Client: The target is an AraC family ligand binding domain-containing protein from Bacillota, possibly just one domain of it: MEDAYVLQLRNRNFSDFYLCFCGYAKCEPLHNFGPAVRPNYLIHLILEGKGKYIVDNNRYELEAGQGFLIEPEIQTFYEADKENPWTYLWIGFAGTRAKEYLEEIGLGNGRKTFCCSHLPELKLMLVNILKRNTYSLENEFLRQSFLYSLVP

The starting binder is a nanobody of 121 residues: QVQLVESGGGLVQAGGSLRLSCAASGYTFSIYIVGWFRQAPGKEREGVAAMSGLNGLTLYADSVKGRFTISRDKGKNTVYLQMDSLKPEDTATYYCAALFRDSSGNFRVQWGQGTQVTVSS

What does the site look like?

Consultant: It is mostly helical. The target offers hydrophobic side chains, including L124, M125, L137, F141, L142 and Y148, among polar ones such as E121, N128 and E138. Loops add R12 through D16, R132, V151 and P152. Numbering runs sequentially along each chain, with no antibody scheme. All the structures and binding effects we discuss are computed, not measured.

Client: Call the best design so far the parent, beginning with the starting nanobody. Could S52Y, in CDR2, cost the binder some of its grip?

Consultant: No, the predicted grip stays about as before. A small hydroxyl side chain becomes a large aromatic one, but neither version has a reliable position on the target, so there are no contacts to compare. The mutation is not kept.

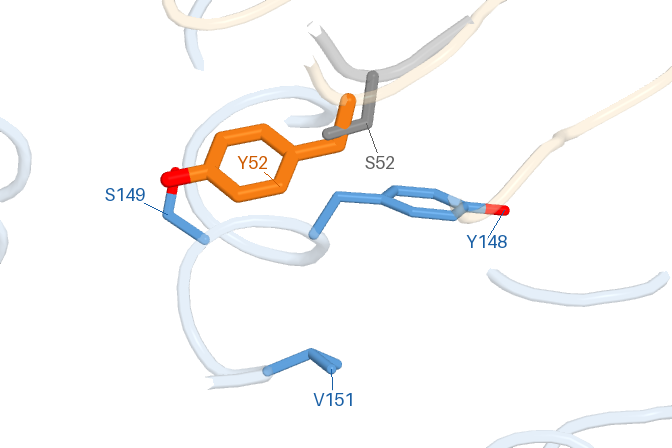
S52Y near target Y148, S149 and V151, with the old side chain gray, the new one orange and target residues blue. In every panel, a dashed line is a polar contact in that particular model; the discussion ignores those that don't recur across predictions.

Client: Does S52L/T58M/G105L weaken or strengthen the association?

Consultant: It is predicted to weaken it. Two polar CDR2 residues and a flexible CDR3 glycine all turn hydrophobic, yet the binder still finds no definite placement. The parent stays.

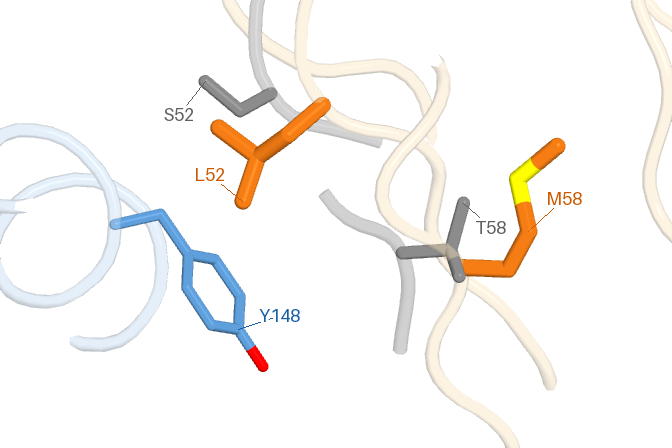
T58M and S52L beside target Y148.

Client: If V34M/A50K/L59Y were the only difference from the parent, would binding remain the same?

Consultant: No, it would be expected to decrease. CDR1 gains a longer hydrophobic side chain, and CDR2 a positive charge and an aromatic ring. With no trustworthy complex, I cannot say which is responsible, and all are dropped.

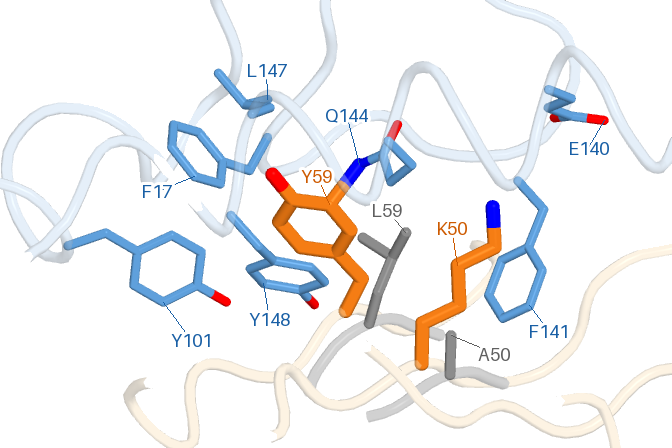
L59Y and A50K with target residues including F141, Q144 and Y148.

Client: For I33T/S52A/F107L, which way does binding move?

Consultant: Neither way to speak of, by the prediction. CDR1 becomes more polar, CDR2 loses a hydroxyl, and CDR3 trades a ring for a smaller hydrophobic group. The placement remains uncertain and the parent stands.

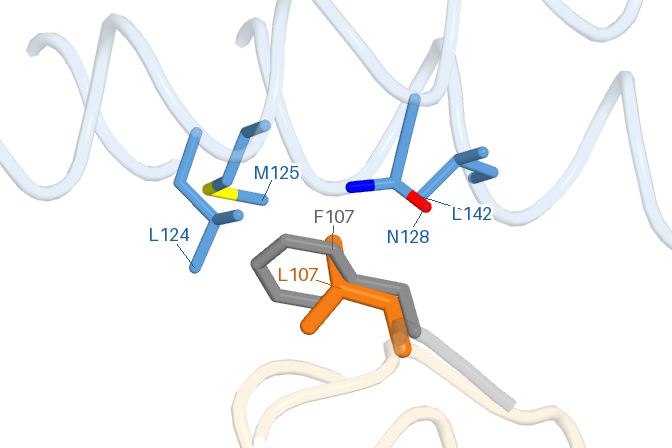
F107L among target L124, M125, N128 and L142.

Client: Could Y32F/I33K/L59M loosen the binder's hold?

Consultant: Yes, the modelled hold loosens. CDR1 loses a hydroxyl and gains a charge, while a branched CDR2 leucine becomes a flexible methionine. No dependable contacts explain the decline, and the set is left behind.

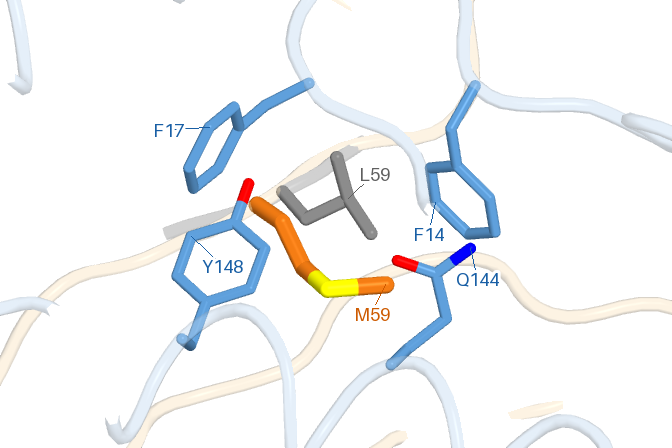
L59M with target F14, F17, Q144 and Y148.

Client: Does T58I alone weaken or strengthen the association?

Consultant: It does neither appreciably, as computed. Isoleucine keeps threonine's branched shape at this CDR2 position without its hydroxyl. The binder is still not clearly seated, so T58 stays.

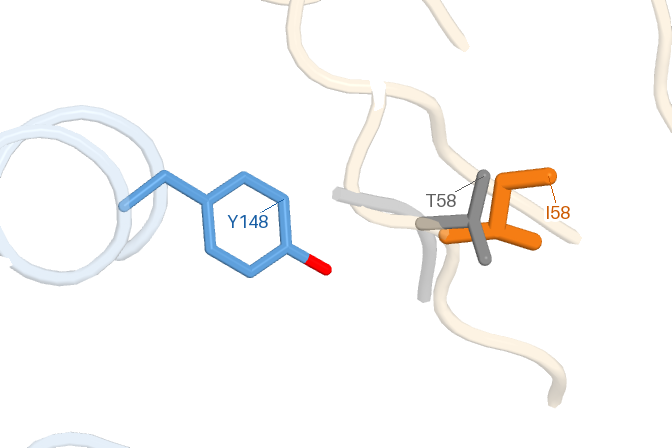
T58I next to target Y148.

Client: With only I33V/N55G/L99D changed, would binding stay the same?

Consultant: No, predicted binding falls. Side chains shrink in CDR1 and CDR2, and a hydrophobic CDR3 residue becomes acidic. The complex is too uncertain to show why that hurts, and none is kept.

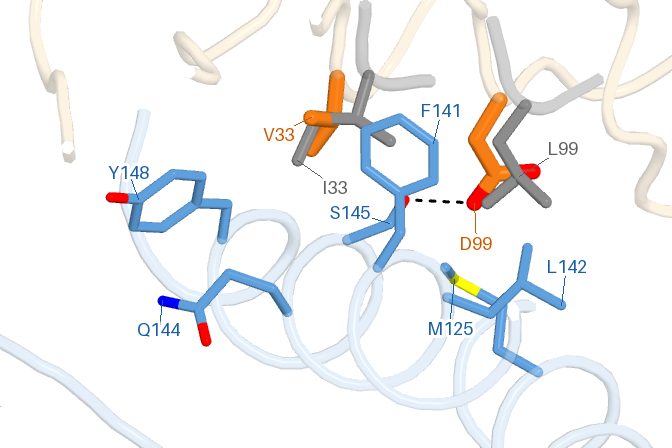
I33V and L99D with target residues including F141, L142 and S145.

Client: What is the direction of any change for V34Y/L57F/V109H?

Consultant: Downward: computed binding deteriorates. Each CDR receives a ring in place of an aliphatic side chain, and the added bulk brings no settled binding mode. The starting design remains the parent.

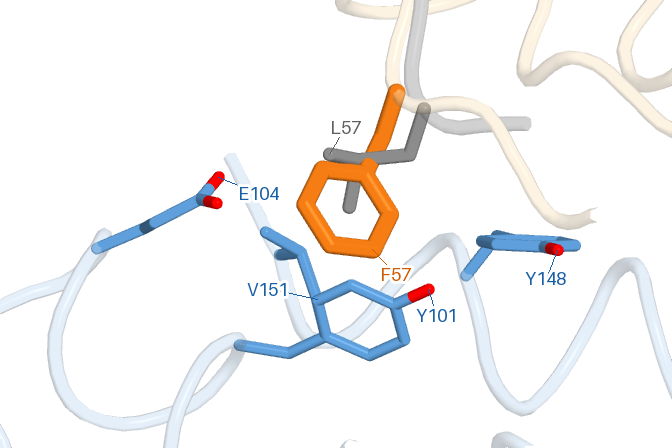
L57F with target Y101, E104, Y148 and V151.

Client: Could V34M by itself cost the binder some grip?

Consultant: No, the predicted grip tightens, and the binder now takes up a well-defined position. M34, in CDR1, only grazes target F141, which hardly explains the gain. It may instead help arrange the surrounding loops, though that is an inference. Since V34M helps alone, the earlier decline with V34M/A50K/L59Y points to one or both of its companions. This variant becomes the parent.

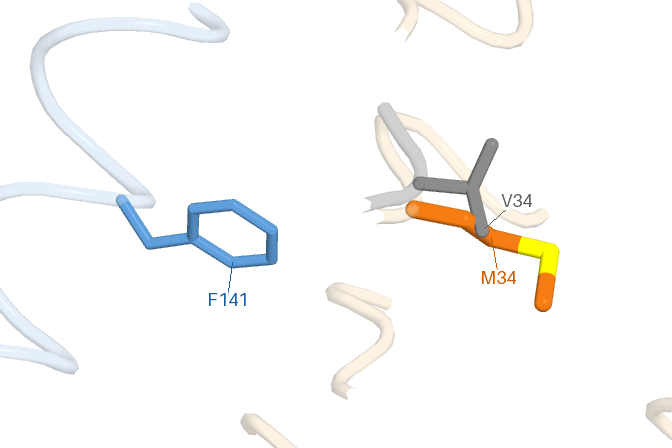
V34M beside target F141.

Client: Does adding Y32W/G35P/L54W weaken or strengthen the association?

Consultant: It weakens it in the prediction, and the defined placement is lost. In the parent, binder Y32 hydrogen-bonds to target E121 and rests against E121 and M125. Binder G35 and L54 just brush target F141 and S149, respectively. Tryptophan lacks tyrosine's hydroxyl and proline restricts the backbone, so there are several plausible causes. The parent stays.

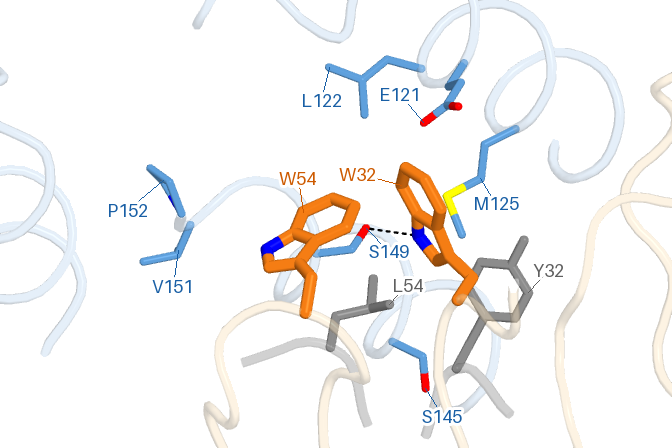
Y32W and L54W with target residues including E121, M125 and S149.

Client: If S52T/L54S/L59I were the only difference, would binding hold steady?

Consultant: No, it would be expected to drop. In the parent's CDR2, S52 lies against target Y148, L54 skims S149, and L59 nestles against F14, Q144 and Y148. The variant cannot be placed with confidence. Moving the branch point at 59 might spoil that fit, but the mutations are not separated, and none carries forward.

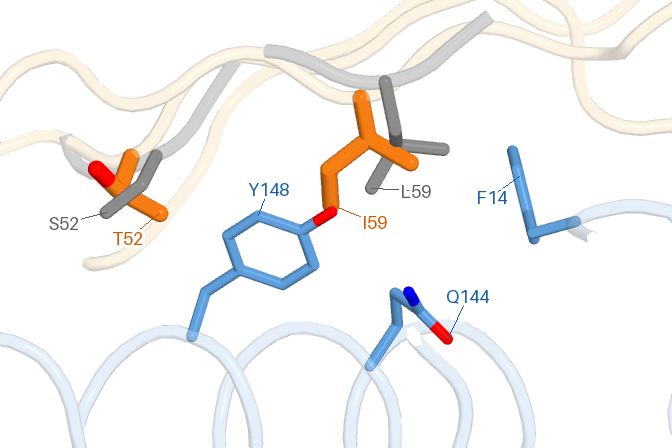
L59I and S52T with target F14, Q144 and Y148.

Client: Which way does binding go with Y32T/I33V/L99E?

Consultant: Sharply downward, as modelled, with no reliable complex left. Threonine probably cannot reach target E121 as Y32 does, and valine trims the binder's I33, which meets target F141 and S145. Glutamate puts a charge where binder L99 leans on target L142. Both sets with an acid at 99 fare worse, which fits the cost of burying a charge without proving it. We keep the parent.

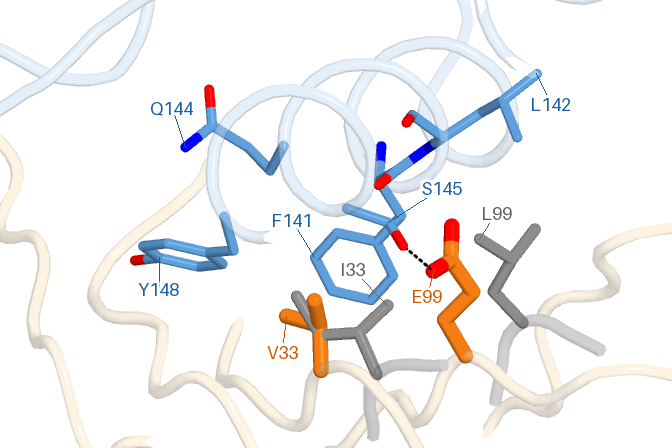
L99E and I33V with target residues including F141, L142 and S145.

Client: Could N106D cost the binder any of its hold?

Consultant: No, the computed hold is about the same. This CDR3 position makes no lasting contact with the target as either asparagine or aspartate. Elsewhere, a hydrogen bond from the backbone of binder G47 to target N13 disappears at no evident cost. The mutation is not adopted in this round.

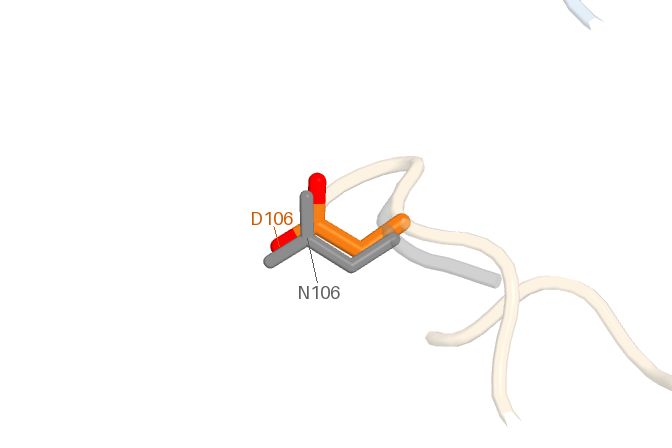
N106D, with no target residue close enough to be drawn.

Client: Does L57M/R101K/F107I weaken or strengthen the association?

Consultant: It weakens the predicted association, and the placement becomes uncertain. In the parent, L57 sits against target Y101, Y148 and V151, and R101 against target L124. Binder F107 covers target L124, M125, N128 and L142, while its backbone hydrogen-bonds to R132. Each swap preserves charge or hydrophobicity, so shape probably matters at one or more of these positions. The parent is unchanged.

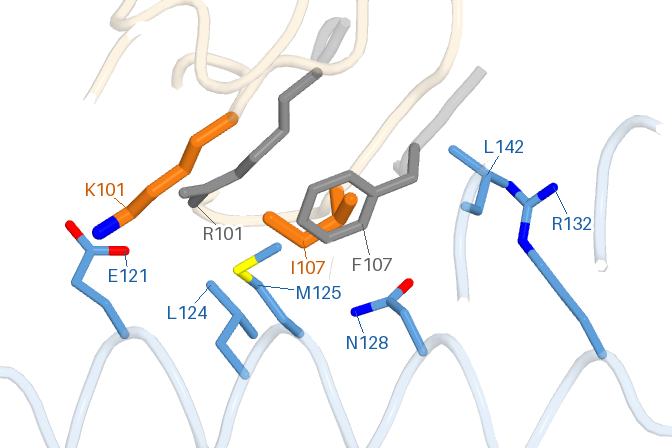
F107I and R101K with target residues including E121, L124, M125 and L142.

Client: If S52I/G105D/N106D were the only difference from the parent, would binding remain the same?

Consultant: No, it would be expected to increase greatly, and this becomes the parent. Binder I52 lies against target Y148 as serine does, but offers the ring more hydrophobic surface. Positions 105 and 106 go from no stable contact to light touches, D105 with target N128 and D106 with N128 and R132. Elsewhere, binder R101 gains a salt bridge with target E121, and the backbone of binder T58 loses its hydrogen bond to Y148.

Client: Which mutation deserves the credit?

Consultant: None can be singled out. N106D alone changes little, which suggests S52I, G105D or the combination. Nor is hydrophobicity at 52 a guarantee, since S52L belongs to a set that fares worse on the starting design.

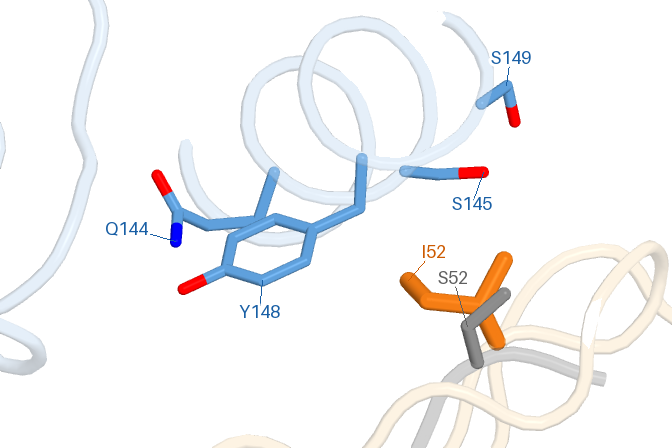
S52I with target Q144, S145, Y148 and S149.

Client: For Y32K/I33A/G53R, what is the direction of any change?

Consultant: Upward: predicted binding improves, and all three carry forward. Binder Y32's hydrogen bond to target E121 and its packing against E121 and M125 give way to a salt bridge from K32 to E121. A33 still meets target F141 but gives up S145, which binder I52 now reaches. Position 53 has no persistent contact before or after. In the framework, A61 settles against target F14 and D62 forms a backbone-to-backbone hydrogen bond with target N13, while G47 loses its bond to N13. Charge pairing and a small reseating could both contribute.

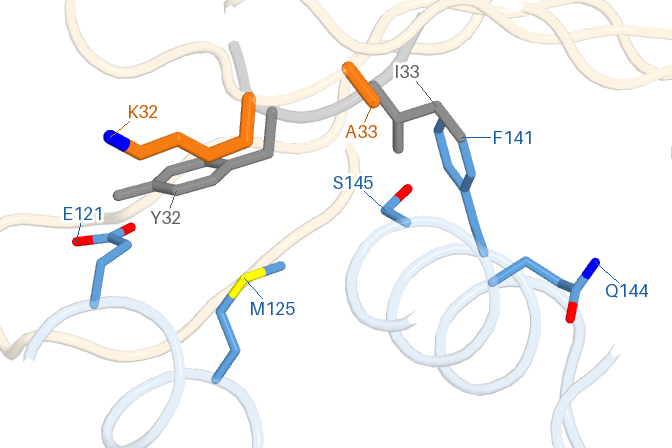
I33A and Y32K with target residues including E121, M125, F141 and S145.

Client: Could F29S/R101L/R108K cost the binder some grip?

Consultant: Yes, the modelled grip loosens. Binder L101 still lies against target L124 but cannot make arginine's salt bridge with E121. K108 loses R108's faint touch on target R132, and position 29 has no steady contact either way. Binder K65 gains a hydrogen bond to target S15, evidently not enough to compensate. The lost salt bridge is the likeliest cause, though it is not isolated. The parent stays.

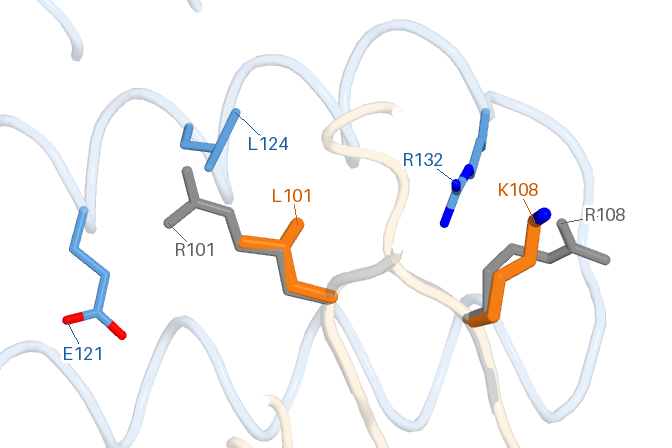
R101L and R108K with target E121, L124 and R132.

Client: Does L57Q/D105E/F107D weaken or strengthen the association?

Consultant: It is predicted to weaken it severely, leaving no credible placement. In the parent, L57 rests on target Y101, Y148 and V151, and F107 on L124, M125, N128 and L142. Binder D105 by now lies against target L124, with a backbone hydrogen bond to N128. Making L57 polar and F107 charged plausibly undoes both hydrophobic patches, and the longer E105 may disturb the loop too. The set is discarded.

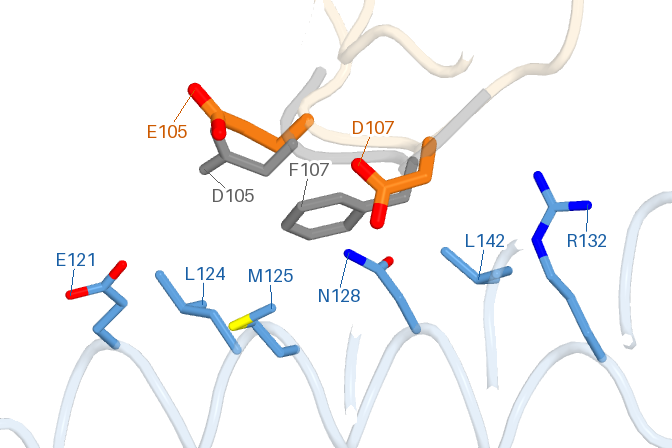
F107D and D105E with target residues including L124, M125, N128 and L142.

Client: Which design comes out best overall?

Consultant: The one carrying Y32K/I33A/V34M/S52I/G53R/G105D/N106D. It has a confidently modelled interface and is predicted to bind far better than the start. Its sequence is: QVQLVESGGGLVQAGGSLRLSCAASGYTFSIKAMGWFRQAPGKEREGVAAMIRLNGLTLYADSVKGRFTISRDKGKNTVYLQMDSLKPEDTATYYCAALFRDSSDDFRVQWGQGTQVTVSS

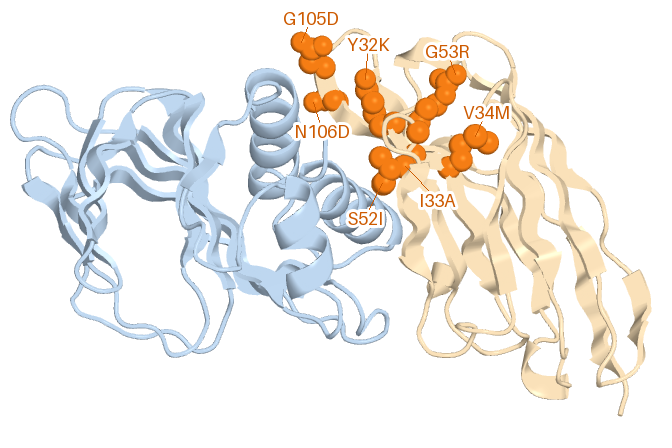
The whole final complex, with the target pale blue, the binder pale orange and side chains that differ from the start as orange spheres.

Client: So what does this target want from a binder?

Consultant: The predictions favor hydrophobic cover for its helices. Binder A33, F37, A50, L99 and V109 gather around target F141, with framework R45 and W111 against L137. I52, L57 and L59 supply aliphatic side chains around target Y148, and F107 lays an aromatic ring across L124, M125 and L142. Methionine at binder position 34 is the only mutation that helps in isolation, perhaps indirectly.

Around that core, they favor matched polar groups. Positive K32 and R101 pair with target E121. Binder N55 hydrogen-bonds to the backbone of target Y148 and V151, the CDR3 backbone to N128 and R132, and W111 to E138. Framework D62 and K65 engage the target loop from N13 to D16.

They argue against acids at binder positions 99 and 107, a polar residue at 57, and losing the positive charge at 101. Even conservative swaps at 57, 59, 101 and 107 deserve caution. These warnings all come from grouped mutations, so each remains an inference.